# Lab notebook: a nanobody against a lamiid glucosyltransferase

The target is a glucosyltransferase from lamiids; the sequence shown may be one domain of it.

Target sequence: MNWLDEQEPNSVIFVSFGTTTTFSDEQIKEIAIGLEKSEQRFIWVLREADKGNIFTGESREVELPERYEERVGKRGLIVRDWAPQLEILGHESTGGFMSHCGWNSCMESISMGVPILAWPMHSDQPRNAVLVTEVLKIGVELRDWAKRDELVSSVAVAECVKRLMDSAEGDEMRKRVMELSKSVVDGGGSGREMASFIAHITR

Starting nanobody, the first baseline: QVQLVESGGGLVQPGGSLRLSCAASRSRYKPLYRGWYRQAPGKERESVASHDTYGSTDYADSVKGRFTISRDNAKNTVYLQMNSLKPEDTAVYYCTTYLAIGGTRSWGQGTQVTVSS

Both the structures and the shifts in binding described here are computed predictions; nothing has been measured at the bench.

## 1. P31D

The first mutation is in the binder's CDR1 loop, where P31 has no steady contact with the target. Its neighbors do the work there: R28 forms a salt bridge with the target's D5, and K30 hydrogen-bonds to the target's backbone. P31D swaps a rigid, nonpolar residue for a negatively charged one.

The P31D form of the binder is predicted to grip the target less tightly, so the baseline stays as it was. The model no longer settles on a reliable placement for D31, and the contacts alone don't explain the loss. One possibility is that an added negative charge suits a loop facing acidic target residues such as D5 poorly.

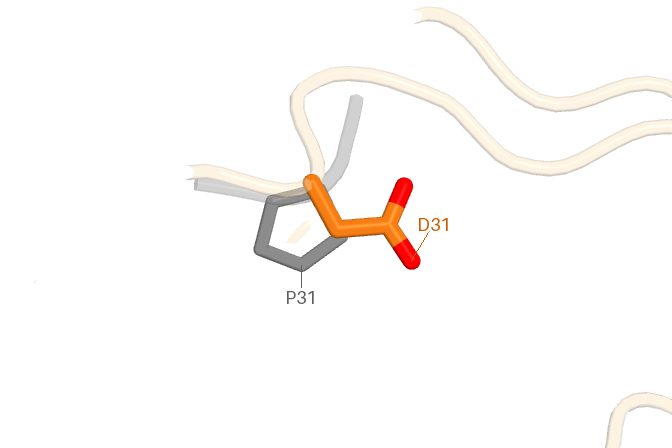
Close-up of P31D, with the old side chain in gray and the new one in orange; no target residue (blue) is close enough to be drawn. Throughout, dashed lines are the polar contacts of just the one model drawn; a bond that most other predictions lack is treated as absent in the text.

## 2. Y29T

Y29, also in CDR1, rests its aromatic ring against E87 and G90 of the target. The mutation Y29T replaces that ring with a short, polar side chain.

Y29T binding outlook: likely negative. The baseline is kept. The modelled position of T29 is too uncertain to list contacts for it. The likely reason is size: threonine is much smaller than tyrosine and has no ring to cover E87 and G90.

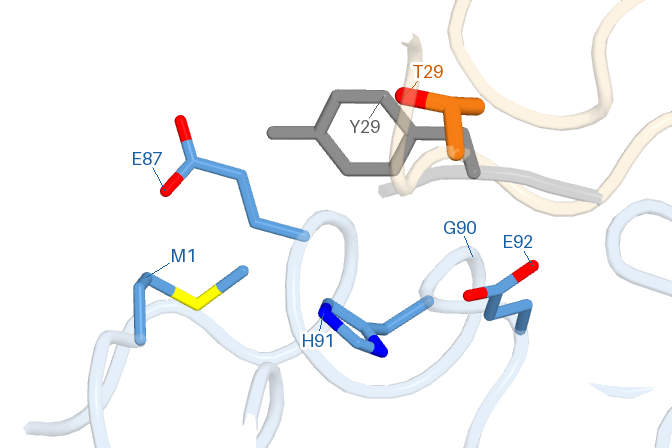
Close-up of Y29T, with target residues M1, E87, G90, H91 and E92.

## 3. Y29N and Y98Q

This mutant carries two mutations. Y29N again removes the ring that touches the target's E87 and G90. Y98Q is in CDR3, where Y98 lies against the target's V185, and it puts a polar amide in place of another aromatic ring.

Regarding the target, the Y29N, Y98Q variant is predicted to be a worse binder than the running best, and the baseline doesn't change. Neither new residue has a dependable modelled position. Both mutations trade an aromatic side chain for a smaller polar one, which probably costs contact area, but the pair can't show how much each contributes.

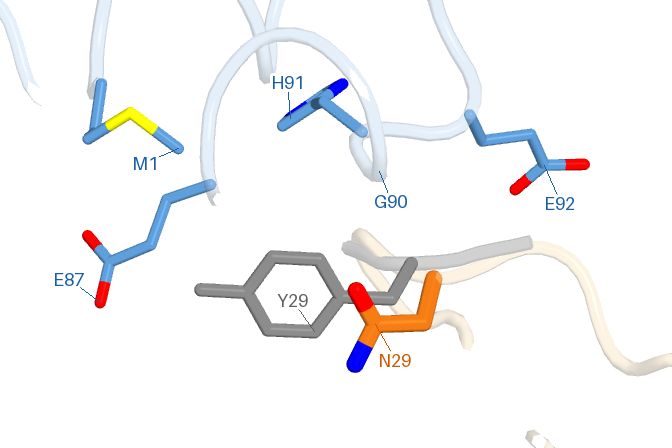
Close-up of Y29N, the variant laid onto the earlier design's pose, with target residues M1, E87, G90, H91 and E92.

## 4. Y29F

The same CDR1 position is changed once more, this time with the ring kept. Y29F removes only the hydroxyl group from the side chain that meets the target's E87 and G90.

Y29F is worth a look, because it is predicted not to move binding to the target. It is not carried forward. F29 keeps E87 and G90 and adds the target's M1. Nearby, K30 gains contact with E92, while L32 trades V185 for M178 and S181. The aromatic ring seems to be what counts at this position, with the hydroxyl dispensable.

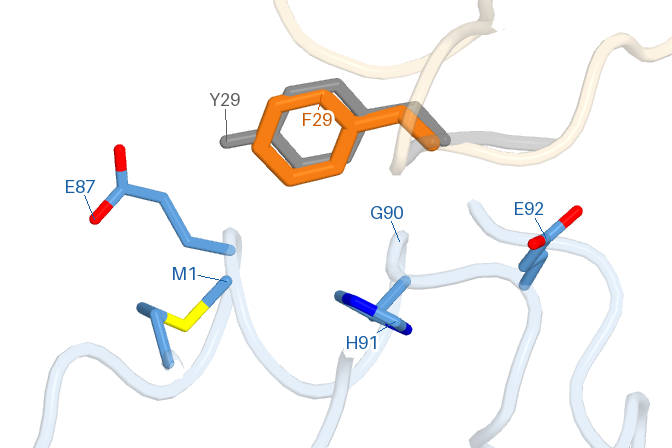
Close-up of Y29F, with target residues M1, E87, G90, H91 and E92.

## 5. A100F

A100 is in CDR3, and its small methyl side chain makes only light contact with the target's S111 and M112. A100F puts a large aromatic ring there.

In comparison to the running best, the binder carrying A100F shows a predicted loss of affinity for the target. The baseline stands. The model gives no trustworthy position for F100. The ring is nonpolar, as the target's M112 would seem to favor, so its bulk is the likelier problem.

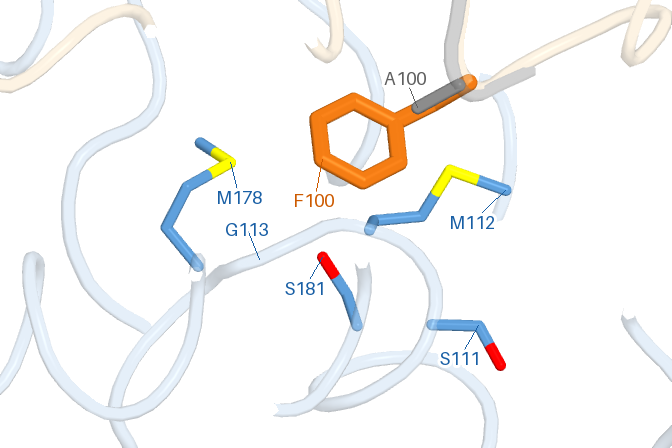
Close-up of A100F, with target residues S111, M112, G113, M178 and S181.

## 6. Y29I

Y29 still touches E87 and G90 of the target. Y29I keeps a fairly large, nonpolar side chain there but gives up the flat ring, so it asks whether greasiness alone is enough.

The Y29I form of the binder is expected to grip the target less tightly, and the baseline remains in place. I29 can't be placed with confidence. Set beside Y29F, this suggests that the position needs an aromatic side chain and not merely a nonpolar one.

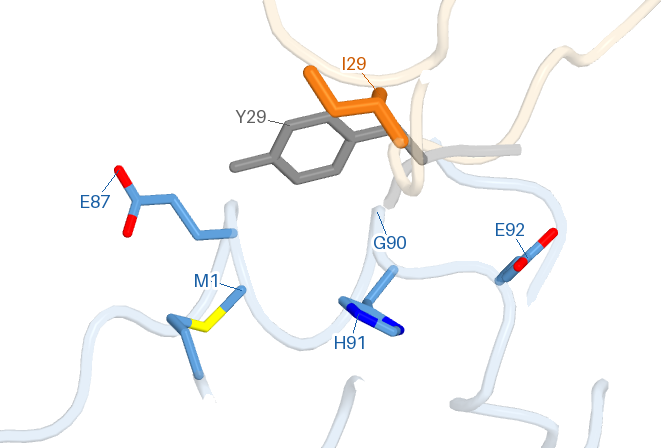
Close-up of Y29I, with target residues M1, E87, G90, H91 and E92.

## 7. Y33E

Y33 is at the end of CDR1 and only grazes the target's D186. Y33E replaces it with a negatively charged side chain.

Y33E binding outlook: likely neutral, by prediction. The mutation is not adopted. E33 has no lasting contact with the target, as might be expected of an acid near the acidic D186. Elsewhere, L32 gains M178 and S181, and the side chain of Y98 hydrogen-bonds to the backbone of V185. Y33 contributes little in this baseline, so there is probably little to lose.

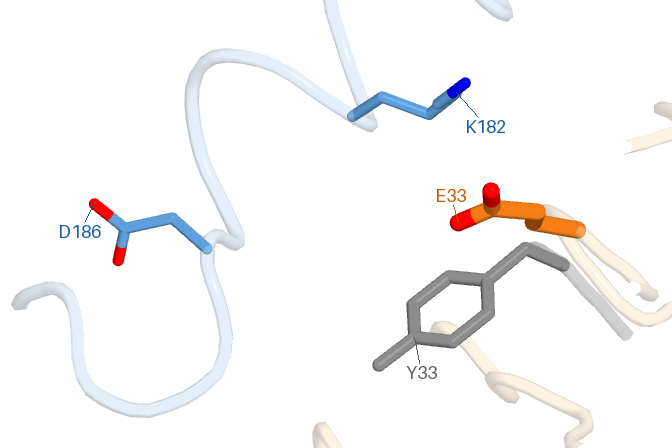
Close-up of Y33E, with target residues K182 and D186.

## 8. Y54L

Y54, in CDR2, lies against the target's M178. Y54L exchanges the aromatic ring for a smaller, branched, nonpolar side chain.

Regarding the target, the Y54L variant is predicted to be as good a binder as the running best, no better, so the baseline goes on unchanged. L54 keeps M178 and adds K175, while L32 picks up S181. Leucine is nonpolar enough to go on covering a methionine, which may be why the swap is tolerated.

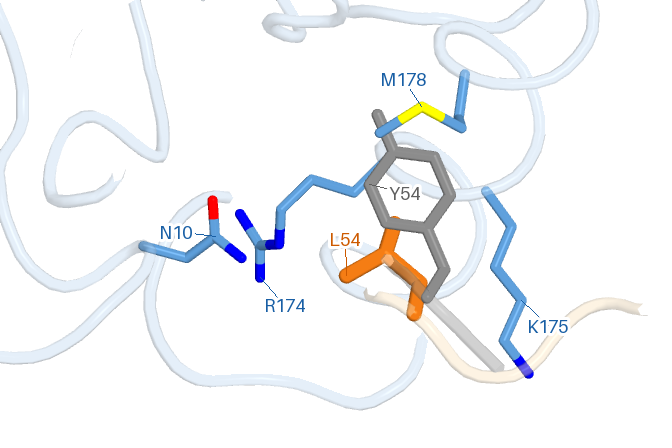
Close-up of Y54L, the old binder laid onto the new pose, with target residues N10, R174, K175 and M178.

## 9. Y98I and A100E

Two CDR3 mutations come together here. Y98I replaces the ring that rests on the target's V185 with an aliphatic side chain. A100E replaces the small residue beside S111 and M112 with a longer, negatively charged one.

The Y98I, A100E pair is worth a look, because it is predicted to impair binding to the target severely. The baseline is kept. Neither I98 nor E100 has a reliable modelled position. A charged group facing the nonpolar M112 is a plausible cause, but Y98I changes at the same time and its share can't be separated.

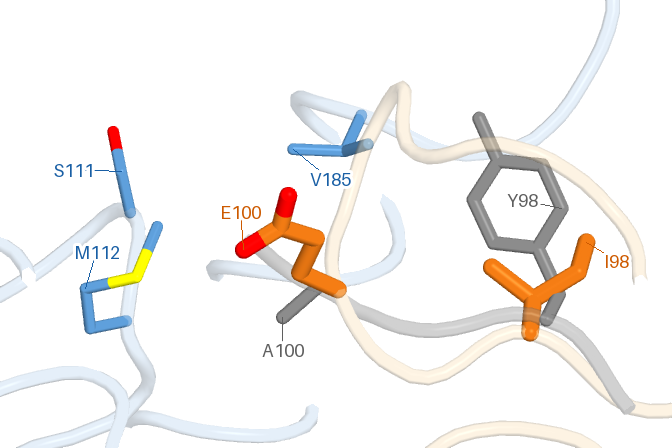
Close-up of Y98I and A100E, the variant laid onto the earlier design's pose, with target residues S111, M112 and V185.

## 10. D52L

D52 is in CDR2 and forms a salt bridge with the target's K182. D52L gives up that charge pairing for a nonpolar side chain.

In comparison to the running best, the binder carrying D52L shows a predicted gain in affinity for the target. It becomes the new baseline, so L52 is present in every mutant from here on. L52 touches M178, E179 and K182. K30 gains contact with E92 and M178 but loses a hydrogen bond to the backbone of T94, and L32 adds S181. Nonpolar contact, especially with M178, probably more than repays the lost salt bridge.

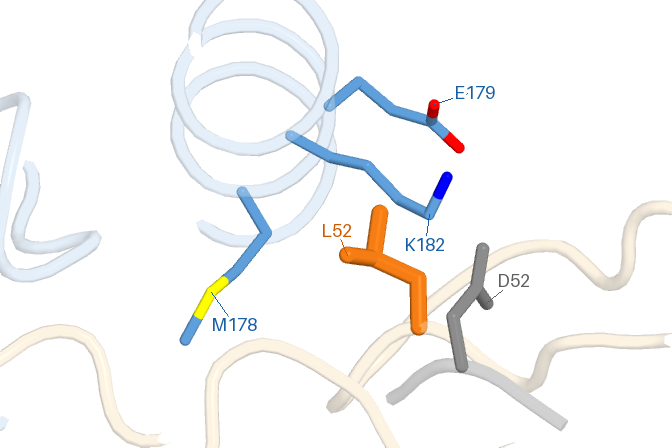
Close-up of D52L, with target residues M178, E179 and K182.

## 11. Y29K and Y98M

On the new baseline, Y29 still touches the target's E87 and G90, and Y98 still touches V185. Y29K brings in a long, positively charged side chain, and Y98M a flexible, nonpolar one.

The Y29K, Y98M form of the binder is predicted to grip the target far less tightly, and the baseline holds. No dependable position emerges for K29 or M98. A positive charge near the acidic E87 might have looked promising, but it doesn't rescue this pair. Both mutations remove an aromatic ring, a likely cost that can't be divided between them.

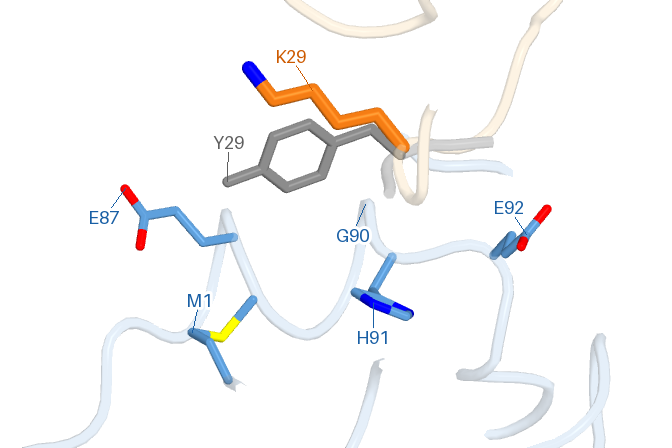
Close-up of Y29K, with target residues M1, E87, G90, H91 and E92.

## 12. K30Y

K30 is among the busiest residues in CDR1. Its side chain hydrogen-bonds to the target's backbone at L89 and H91, its own backbone pairs with that of G90, and it also touches G90, E92 and M178. K30Y replaces the charged amine with an aromatic ring.

K30Y binding outlook: likely negative, and strongly so by prediction. The baseline is unchanged. The model can't place Y30 reliably. Tyrosine lacks lysine's positive charge and its long, flexible reach, so it probably can't replace the hydrogen bonds to the target's backbone or sit as favorably near E92.

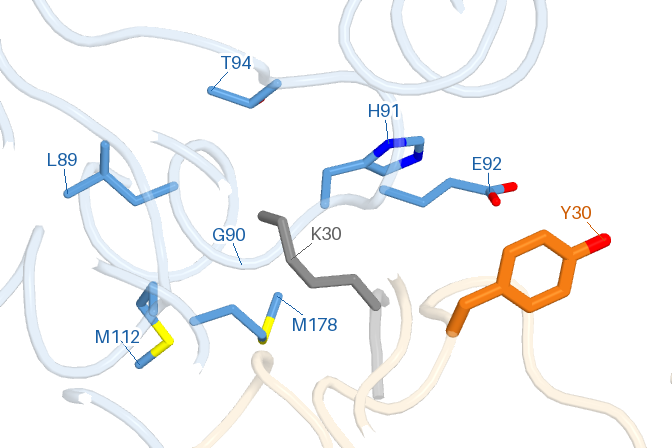
Close-up of K30Y, with target residues L89, G90, H91, E92, T94, M112 and M178.

## 13. R28K and I101F

R28, in CDR1, touches the target's M1 and H91, forms a salt bridge with D5, and pairs backbone to backbone with E92. I101, in CDR3, touches E87 and M112. R28K keeps the positive charge on a different side chain, and I101F enlarges a nonpolar one.

Regarding the target, the R28K, I101F variant is predicted to be about as good a binder as the running best, and it is not carried forward. K28 keeps H91 and the backbone pairing with E92 but loses M1 and the salt bridge. F101 keeps E87 and M112 and adds L86. Y29 also gains a hydrogen bond to E87, and K30 gains H91 and the backbone of T94. The losses and gains may offset each other, though the pair can't prove it.

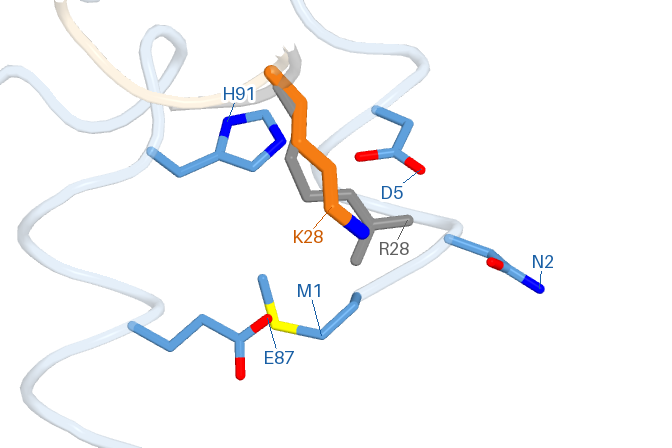
Close-up of R28K, with target residues M1, N2, D5, E87 and H91.

## 14. A100L

A100 touches the target's M112 in the current baseline. A100L gives this CDR3 position a mid-sized, nonpolar side chain, larger than alanine but without an aromatic ring.

A100L is worth a look, because it is predicted to improve binding to the target. It joins L52 in the new baseline. L100 keeps M112 and reaches M178 as well. K30 regains its hydrogen bond to the backbone of T94 and Y54 gains R174, while Y33 loses K182. The likely reason is added nonpolar contact with two methionines, from a side chain less bulky than phenylalanine.

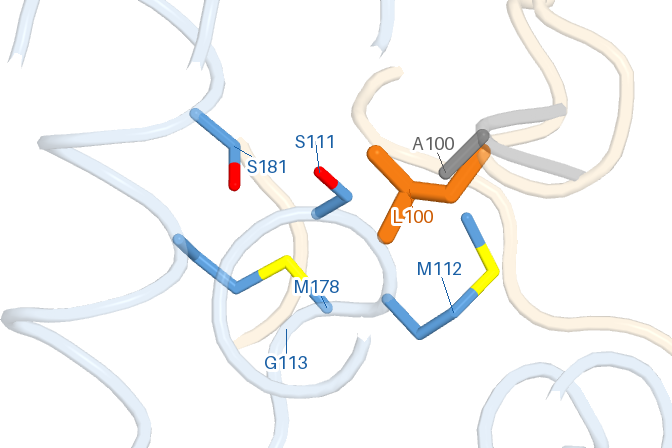
Close-up of A100L, with target residues S111, M112, G113, M178 and S181.

## 15. Y29P and L32W

Both mutations are in CDR1. Y29P replaces the ring on E87 and G90 with a small, rigid residue. L32W puts a much larger aromatic side chain where L32 touches the target's M178, S181, K182 and V185.

In comparison to the running best, the binder carrying Y29P and L32W shows a large predicted loss of affinity for the target. The baseline stays. Neither P29 nor W32 is placed with any certainty. The missing ring at position 29 is a likely contributor, while the effect of tryptophan at position 32 remains unknown.

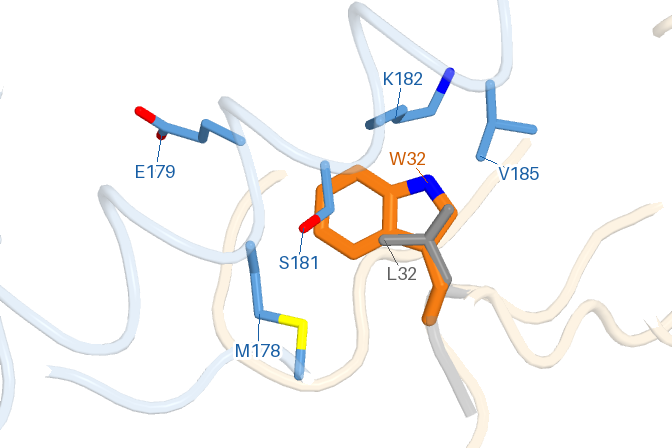
Close-up of L32W, the variant laid onto the earlier design's pose, with target residues M178, E179, S181, K182 and V185.

## 16. Y29R and S50N

Y29R puts a long, positively charged side chain where the ring touches the target's E87 and G90. S50N, in CDR2, changes a residue that has no steady contact with the target.

The Y29R, S50N form of the binder is predicted to grip the target less tightly, so the baseline is retained. R29 makes only slight contact with G90 and E92, and N50 makes none that lasts. R28 loses M1 and its salt bridge with D5, turning instead to E92 and the backbone of D5 and Q7. K30 loses its hydrogen bond to the backbone of L89. Arginine doesn't seem to replace the aromatic ring, and it may crowd the neighboring positive charges, though S50N can't be ruled out as a factor.

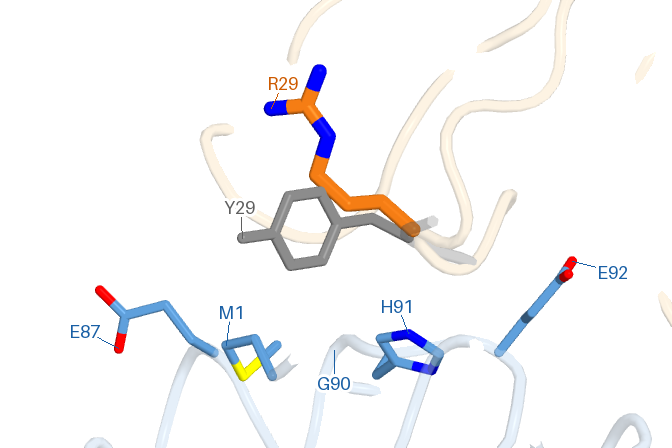
Close-up of Y29R, with target residues M1, E87, G90, H91 and E92.

## 17. K30S and Y54F

In this baseline, the K30 side chain hydrogen-bonds to the target's backbone at L89, H91, T94 and M112. Its backbone pairs with G90, and it touches G90 and E92. Y54 hydrogen-bonds to N10 and touches N10, R174, K175 and M178. K30S shortens the first side chain and removes its charge; Y54F removes only a hydroxyl.

K30S, Y54F binding outlook: likely negative, with a large predicted drop. The baseline remains. Neither S30 nor F54 has a position worth interpreting. Serine is probably too short to make lysine's hydrogen bonds, but the lost hydroxyl at position 54 could also matter.

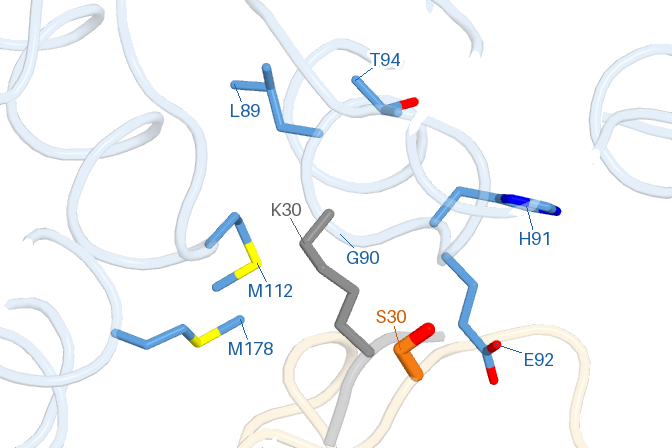
Close-up of K30S, the variant laid onto the earlier design's pose, with target residues L89, G90, H91, E92, T94, M112 and M178.

## 18. P31L and R105Q

P31, in CDR1, lightly brushes the target's E92 and M178, and R105, in CDR3, has no steady contact with it. P31L swaps a rigid nonpolar residue for a flexible one, and R105Q removes a positive charge.

Regarding the target, the P31L, R105Q variant is predicted to be a better binder than the running best, and both mutations enter the baseline. L31 touches only M178, and lightly, while Q105 touches nothing steadily. Around them, Y29 gains M1, K30 gains H91 but loses its side-by-side contact with G90, and Y33 regains K182. These shifts don't clearly explain the gain, and neither mutation can be credited alone.

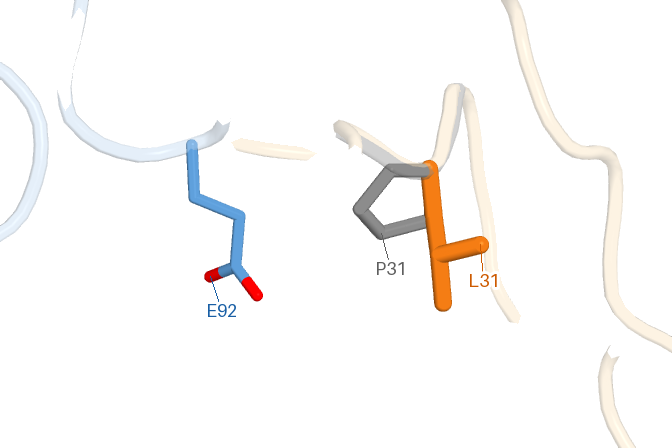
Close-up of P31L, with target residue E92.

## The best design and what this target wants

The last baseline is the overall best. It carries P31L, D52L, A100L and R105Q, and is predicted to bind far better than the starting nanobody.

Final nanobody: QVQLVESGGGLVQPGGSLRLSCAASRSRYKLLYRGWYRQAPGKERESVASHLTYGSTDYADSVKGRFTISRDNAKNTVYLQMNSLKPEDTAVYYCTTYLLIGGTQSWGQGTQVTVSS

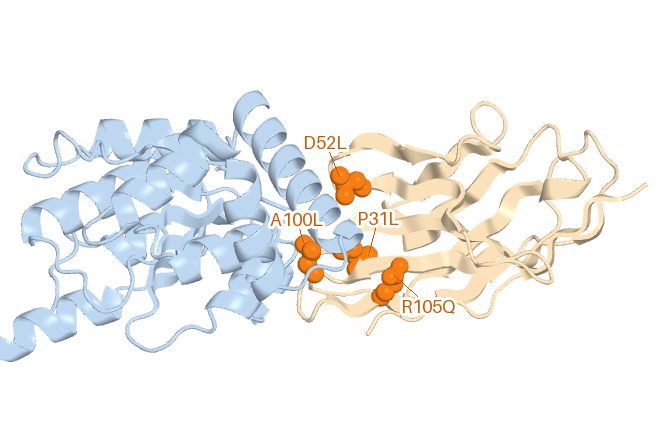
The whole final complex, target in pale blue and binder in pale orange, with the side chains that differ from the start as orange spheres.

The predictions favor an aromatic side chain at position 29, against the target's E87 and G90. Phenylalanine serves as well as tyrosine, while threonine and isoleucine each weaken predicted binding on their own. Asparagine, lysine, proline and arginine also appear only in weaker mutants, though always beside a second mutation.

Position 30 favors lysine, whose side chain hydrogen-bonds to the target's backbone around L89, H91 and T94. Tyrosine alone is strongly unfavorable there, and serine fares badly in a pair.

Around the target's M112 and M178, the predictions favor nonpolar side chains of moderate size. Leucine helps at positions 52 and 100, even though D52 gives up a salt bridge. At position 100, phenylalanine is unfavorable, probably because it is too large, and glutamate appears only in a much weaker pair. Position 54 accepts leucine as readily as tyrosine.

Other positions call for more caution. L32 and Y98 touch V185 in the final model, but their replacements were never tested alone. R28K with I101F is tolerated as a pair, and Y33E is tolerated by itself. At position 31, aspartate is unfavorable, while leucine comes with a gain it shares with R105Q. In short, the predictions favor keeping the ring at 29 and the lysine at 30, filling the methionine surface with leucine-sized side chains, and avoiding excess bulk at position 100.